# Reading a nanobody interface with ribonuclease P protein

The target is the protein component of bacterial ribonuclease P, the enzyme that trims the 5′ ends of precursor tRNAs. The site combines strand and helix residues with neighbouring loops, and the binder is a 125-residue nanobody.

Target sequence: MLPFKNRLTRKKDHEQVQKLGNFVSLDNIAIKFMPNDLRDVRVGIVVGLKYSKKAVERNLVKRMIREIVQAELKNMEKGVDIVIMARKREEEKTRNINFKKNIQEALTRGQLLIKTKEKI

Starting nanobody: QVQLVESGGGSVQAGGSLRLSCAASGQTRYLFGFGWFRQAPGKEREGVAALLKINGNTYYADSVKGRFTVSLDNAKNTVYLQMNSLKPEDTALYYCAASWNFDSPEFSEPGFHYWGQGTQVTVSA

Predicted complex (target, then binder):
Amino acid sequence: MLPFKNRLTRKKDHEQVQKLGNFVSLDNIAIKFMPNDLRDVRVGIVVGLKYSKKAVERNLVKRMIREIVQAELKNMEKGVDIVIMARKREEEKTRNINFKKNIQEALTRGQLLIKTKEKI
Amino acid sequence: QVQLVESGGGSVQAGGSLRLSCAASGQTRYLFGFGWFRQAPGKEREGVAALLKINGNTYYADSVKGRFTVSLDNAKNTVYLQMNSLKPEDTALYYCAASWNFDSPEFSEPGFHYWGQGTQVTVSA
């Protein structure tokens, strides 16, 4: 569960990110993001009818994405509003979808992860 | 939020050189694009040069290609415009601009979100 300070809850802020944010798309995950004037990350999660018409499935995916993002908060660059969107390809069946890998890669491409200068 | 301050403008004779600087301050972490624009008296403001931070790509107006070079000192959050072989038609008010878009190399005003107040460049014959 995301802390309240890390939730993008206001309609105006959500709409601004959707309209003006940078876009990164990777498989079944897309993100939009833009700077904010805070010292924190605020996250919105969207799982719409285009992903699934079944509310139970949408809520499950939304919870899964929330848990992944909560685990990444420490490693994220501050001062940004982010909207994470789940997308389902038509040929996707019951295969295990690796949201964690796709979210991590999308955050990397958006330069939203604090980089480790050396791994060794 | 973000402030851009241009410097380095002045007067020079044709064939001379100037180096403009633009220091960015405030929340500079998400500045991924930088541009220089200019406006001559009685004309519309036009794009001169731009740089995308993510891939280092640069873009130039045809009228300045081979004479002007845009560069970035990331440690100082300062973008430069080196102007060589200056001509009287380069006389204009030069603006620094910055963008938080990192994958859209649009060479136009709508692609830039922060603007400086401008620095004057005057080139005499």

Numbering runs sequentially along each chain and follows no antibody scheme. All structures and outcomes here are computer predictions, untested by experiment.

At the start, the binder's CDR1 loop lies against target residues P35 and E77 to V80, while CDR3 meets a patch around the target's N22, F33 and M34. Every edit is in the binder. Each mutant is compared with the parent, the best design up to that point.

## CDR1 and CDR3 on the target surface

What does F32L/Y114L do? F32 in CDR1 only grazes the target's Q111, and Y114 in CDR3 only grazes its P35.

Result: The mutant scores far below the parent and has no reliable pose. Such faint contacts do not explain the loss; either ring might help shape its loop.

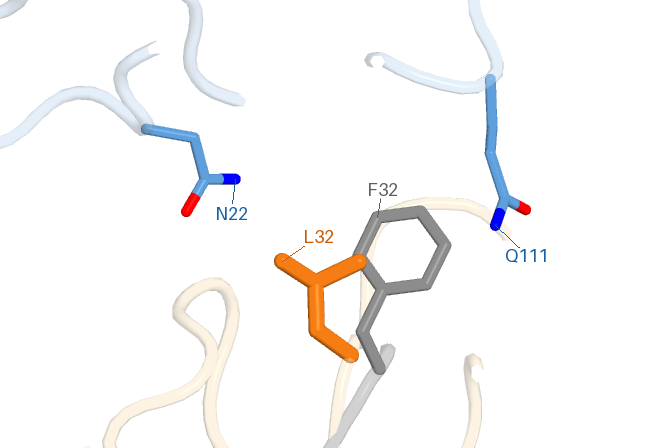
F32L overlaid on the parent's pose near target N22 and Q111, with the old side chain gray, the new one orange and target residues blue. Dashes in these pictures mark polar contacts in a single prediction; the text counts only contacts that most of the models share.

How does Y30F/N101K fare? Y30 in CDR1 rests on target P35, K78, G79 and V80 and hydrogen-bonds to the K78 backbone. N101 in CDR3 hardly reaches target L20 and N22.

Result: Predicted binding is much stronger, and this mutant becomes the parent. F30 lies against target E77, V80 and L112, and K101 hydrogen-bonds to the backbone of L20 and G21, though binder Q27 loses its bond to the target's N36 backbone. Lysine's reach or a less polar ring could explain the gain.

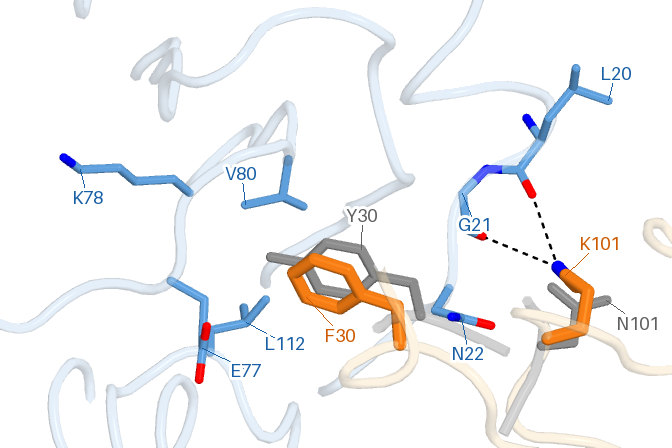
Y30F/N101K with target L20, G21, E77, V80 and L112.

What follows from R29T/W100M? R29 in CDR1 forms a salt bridge with target E77 and hydrogen-bonds to Q111, close to the like-charged K115. W100 in CDR3 covers target L20, M34 and P35, and its backbone bonds to N22.

Result: The mutant underperforms badly in silico, with no dependable pose. Losing the charge pair, the broad tryptophan ring or both may be responsible.

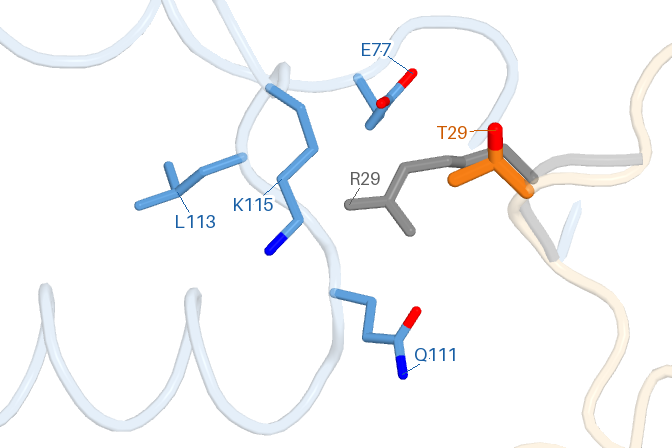
R29T overlaid on the parent's pose near target E77, Q111 and K115.

What about F102Q/S104L, both in CDR3? F102 touches target N22, V24, F33 and G110, and its backbone bonds to N22. S104 has no lasting target contact.

Result: The predicted effect is positive, and both edits are carried forward. Q102 retains the N22 and F33 contacts and adds a hydrogen bond to the target's G110 backbone, while binder F30 leaves target L112. L104 makes no lasting contact, so the new bond is a plausible cause, though it is not tested alone.

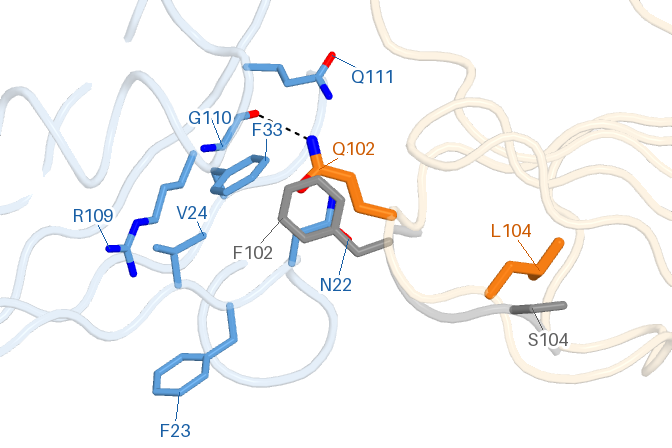
F102Q/S104L with target N22, V24, F33 and G110.

Where does R29F/Q102A lead? R29 pairs with target E77, while Q102 links target N22, F33 and G110.

Result: This mutant is expected to be a weaker binder. F29 touches target E77 and K78 but cannot form a salt bridge, and A102 holds only N22. Binder F32 gains target F33, while F30 loses E77 and V80. The new packing apparently fails to repay these losses.

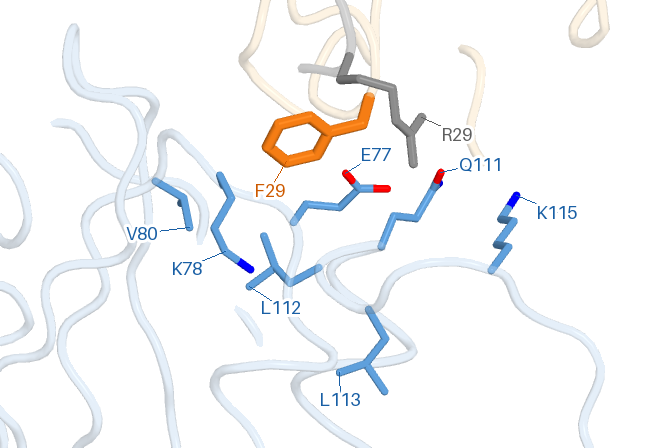
R29F with target E77 and K78.

How does F30G/Y114F compare? F30 sits on target P35, E77 and V80, and Y114 just brushes P35.

Result: The predicted effect is strongly negative, and no pose is trustworthy. Glycine removes the packing side chain and may loosen CDR1, but the edit at 114 could contribute too.

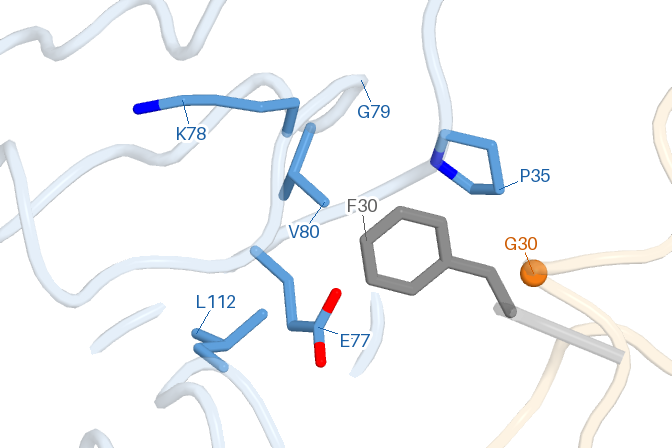
F30G with target P35, E77 and V80.

## CDR2 and the edge of the interface

What happens with I54L/Y114S? I54 in CDR2 makes only glancing contact with target Q111, as Y114 does with P35.

Result: The mutant scores level with the parent, which stays. L54 settles against target Q111, and S114 has no stable contact. Both edits could be neutral, or they could offset each other.

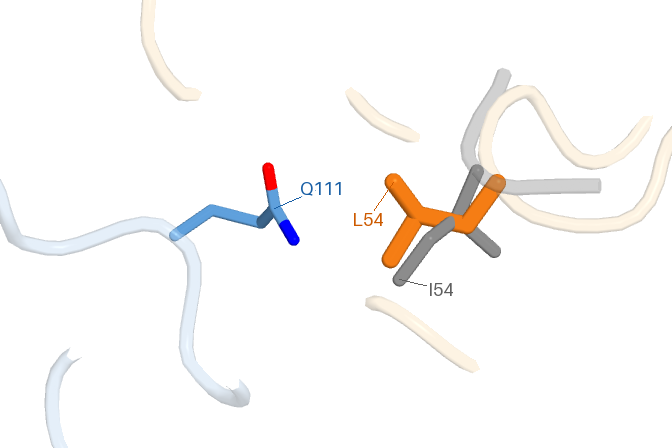
I54L with target Q111.

Does N57S matter? N57 in CDR2 has no persistent contact with the target.

Result: Predicted binding is essentially unchanged, and the edit is not kept. S57 also stays clear of the target, which probably explains the indifference.

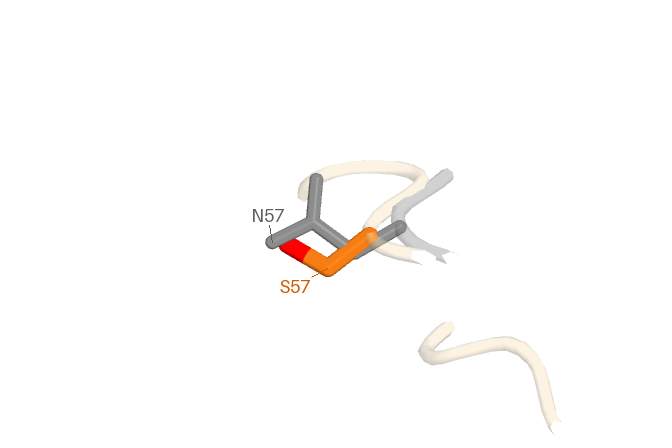
N57S, with no target residue close enough to draw.

What does I54L do alone? The parent's isoleucine still only skims target Q111.

Result: The mutant outperforms the parent in silico and replaces it. L54 packs against Q111, perhaps because leucine branches farther from the backbone and fits better. The comparison suggests that Y114S cancels this gain in the paired mutant.

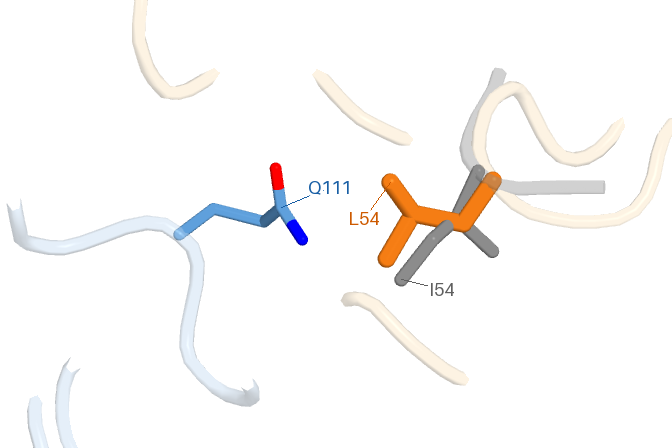
I54L with target Q111.

## Individual side chains in CDR3 and CDR1

What is the effect of Q102P? Q102 touches target N22 and F33, with hydrogen bonds from its backbone to N22 and from its side chain to the G110 backbone.

Result: Predicted binding is far weaker, and the pose is unresolved. Proline has no backbone NH or side-chain amide to donate a hydrogen bond, and its ring may also distort CDR3.

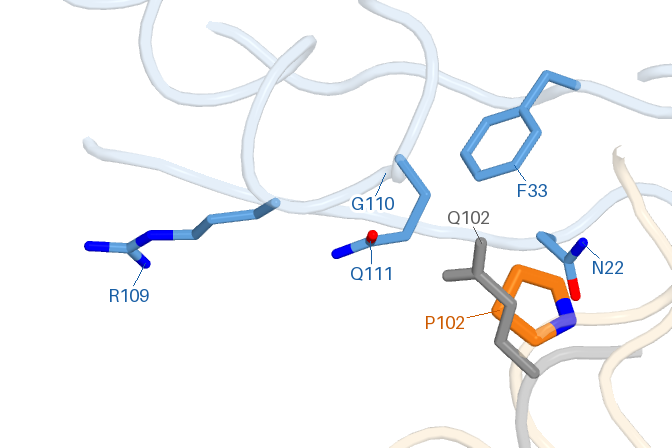
Q102P overlaid on the parent's pose near target N22, F33 and G110.

How does Y114F fare by itself? Y114 is at the very limit of contact with target P35.

Result: The mutant scores below the parent. F114 has no consistent target contact. The edit removes only a hydroxyl, which may support the nanobody's own structure, but the interface contacts offer little explanation.

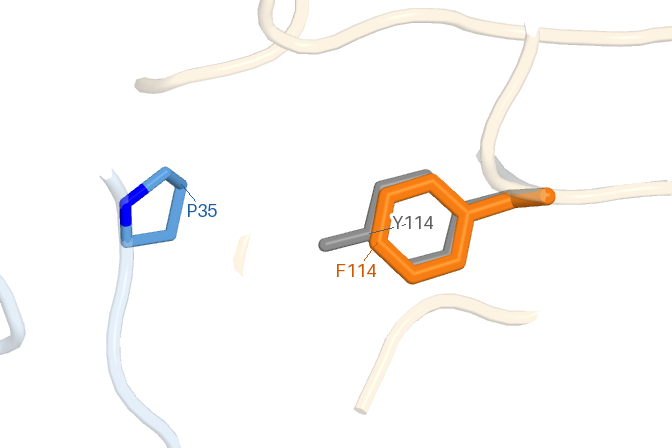
Y114F with target P35.

And R29H? R29 lies against target E77 and forms a salt bridge with it.

Result: The predicted effect is neutral, so R29 stays. H29 still touches E77 and hydrogen-bonds to the target's K78 backbone. That bond may make up for the salt bridge, which appears dispensable here.

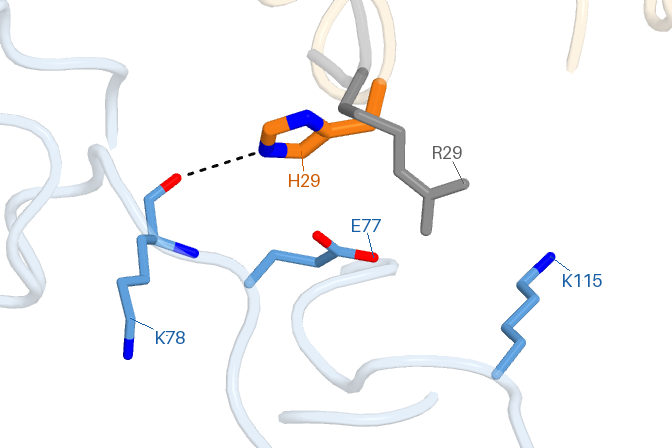
R29H with target E77, K78 and K115.

What does F32L do on its own? In this parent, F32 rests against target Q111.

Result: The mutant is expected to be a much weaker binder. L32 only grazes target N22 and Q111. Binder L54 also loses Q111, and Q102 loses target F33 and the G110 bond. The ring seems to organize contacts across the loops, so F32L may also account for the earlier loss with Y114L.

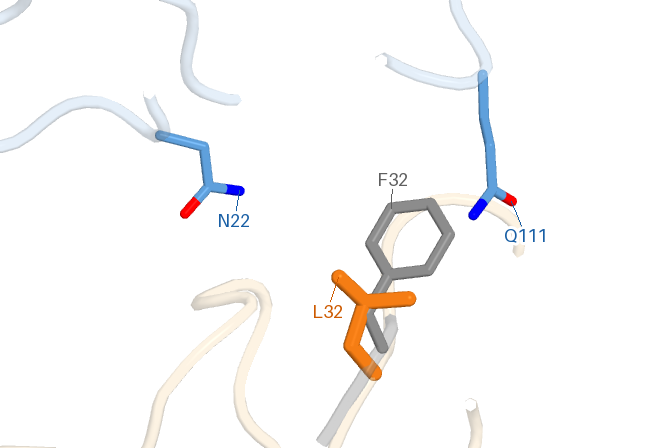
F32L with target N22 and Q111.

How does Q102E compare? The Q102 side chain meets target N22 and F33 and bonds to the G110 backbone.

Result: It falls far below the parent in silico. E102 holds only target N22. Binder W100 loses its packing against target G21 and N22, and F30 trades P35 for L112. Glutamate has nearly glutamine's shape, but it cannot donate a hydrogen bond to a backbone carbonyl, and its charge is probably costly to bury.

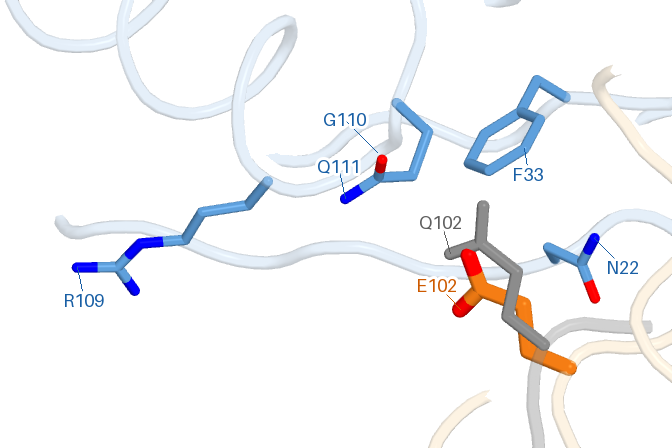
Q102E with target N22, F33 and G110.

## Packing across the three loops

What comes of L54N/Y114A? L54 leans on target Q111, and Y114 has a marginal contact with P35.

Result: The predicted effect is large and negative. N54 hydrogen-bonds to Q111, while A114 makes no lasting contact. A polar bond may be a poor exchange for leucine's packing, but removing the tyrosine could equally be the cause.

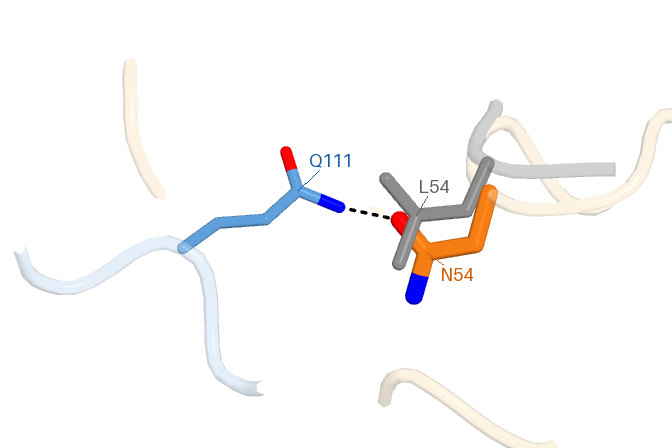
L54N with target Q111.

What does F30L change? F30 spreads over target P35, E77, K78, G79 and V80.

Result: Predicted binding is about the same, and F30 stays. L30 retains target P35, E77 and V80, while binder Q27 gains a hydrogen bond to the target's K78 backbone. A sizeable nonpolar side chain seems sufficient here, even without a ring.

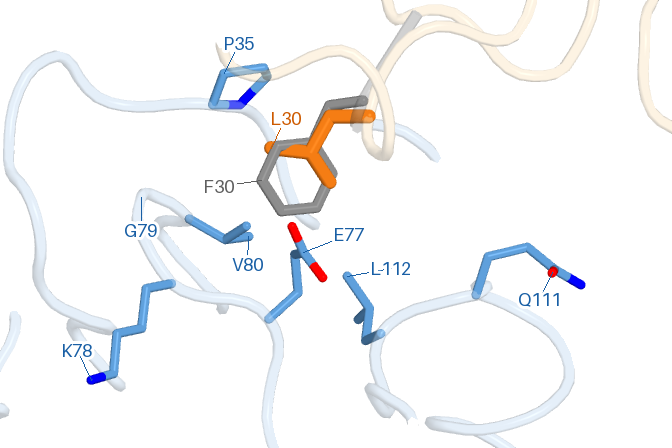
F30L with target P35, E77, K78, G79 and V80.

How does W100V/K101I fare? W100 covers target L20, G21, N22, M34 and P35 and bonds to N22 through its backbone. K101 hydrogen-bonds to the backbone of target L20 and G21.

Result: The mutant greatly underperforms in silico and yields no reliable pose. Valine offers far less surface than tryptophan, and isoleucine's side chain cannot hydrogen-bond. Either loss could matter.

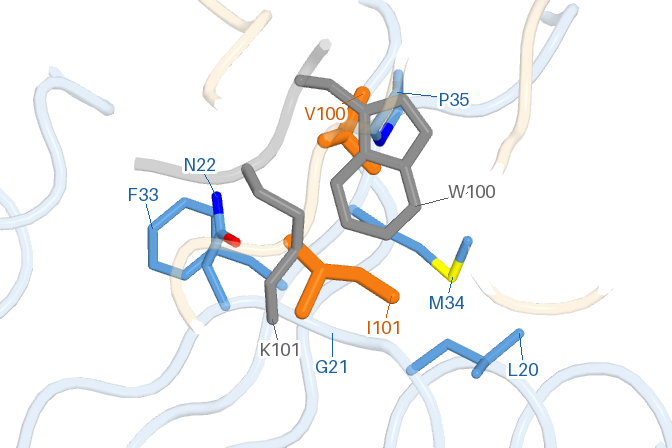
W100V/K101I overlaid on the parent's pose near target L20, G21, N22, M34 and P35.

## What this target asks of a binder

The best design carries Y30F/I54L/N101K/F102Q/S104L. Its predicted binding is much stronger than that of the starting nanobody, and its modelled interface is moderately confident.

Final nanobody: QVQLVESGGGSVQAGGSLRLSCAASGQTRFLFGFGWFRQAPGKEREGVAALLKLNGNTYYADSVKGRFTVSLDNAKNTVYLQMNSLKPEDTALYYCAASWKQDLPEFSEPGFHYWGQGTQVTVSA

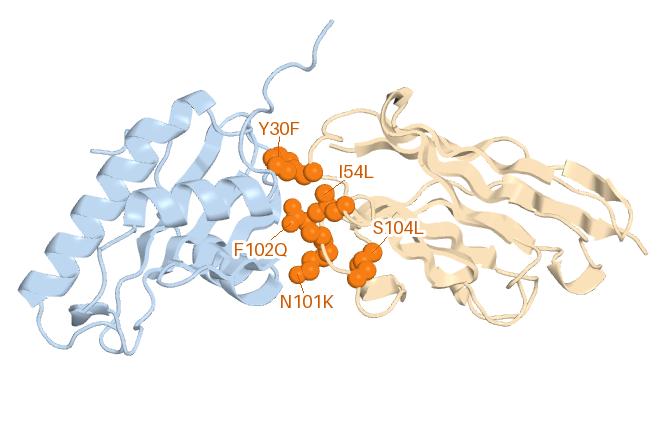
The final complex, with the target pale blue, the binder pale orange and side chains that differ from the start as orange spheres.

In CDR3, the predictions favor a broad ring at 100 across target L20 to N22, M34 and P35, and a long hydrogen-bond donor at 101 for the L20 and G21 backbone. Both preferences rest on paired edits. At 102 they favor glutamine, whose neutral amide reaches the target's G110 backbone while its own backbone bonds to N22.

In CDR1 and CDR2, they favor arginine or histidine at 29 beside target E77, phenylalanine or leucine at 30 over P35 and V80, and F32 with L54 against Q111. Position 57 tolerates serine, and the value of L104 is unresolved.

The predictions argue against proline or glutamate at 102, leucine at 32 and, less directly, glycine at 30 or smaller residues at 100. They also favor keeping Y114, which shows that a residue can matter even when it hardly meets the target.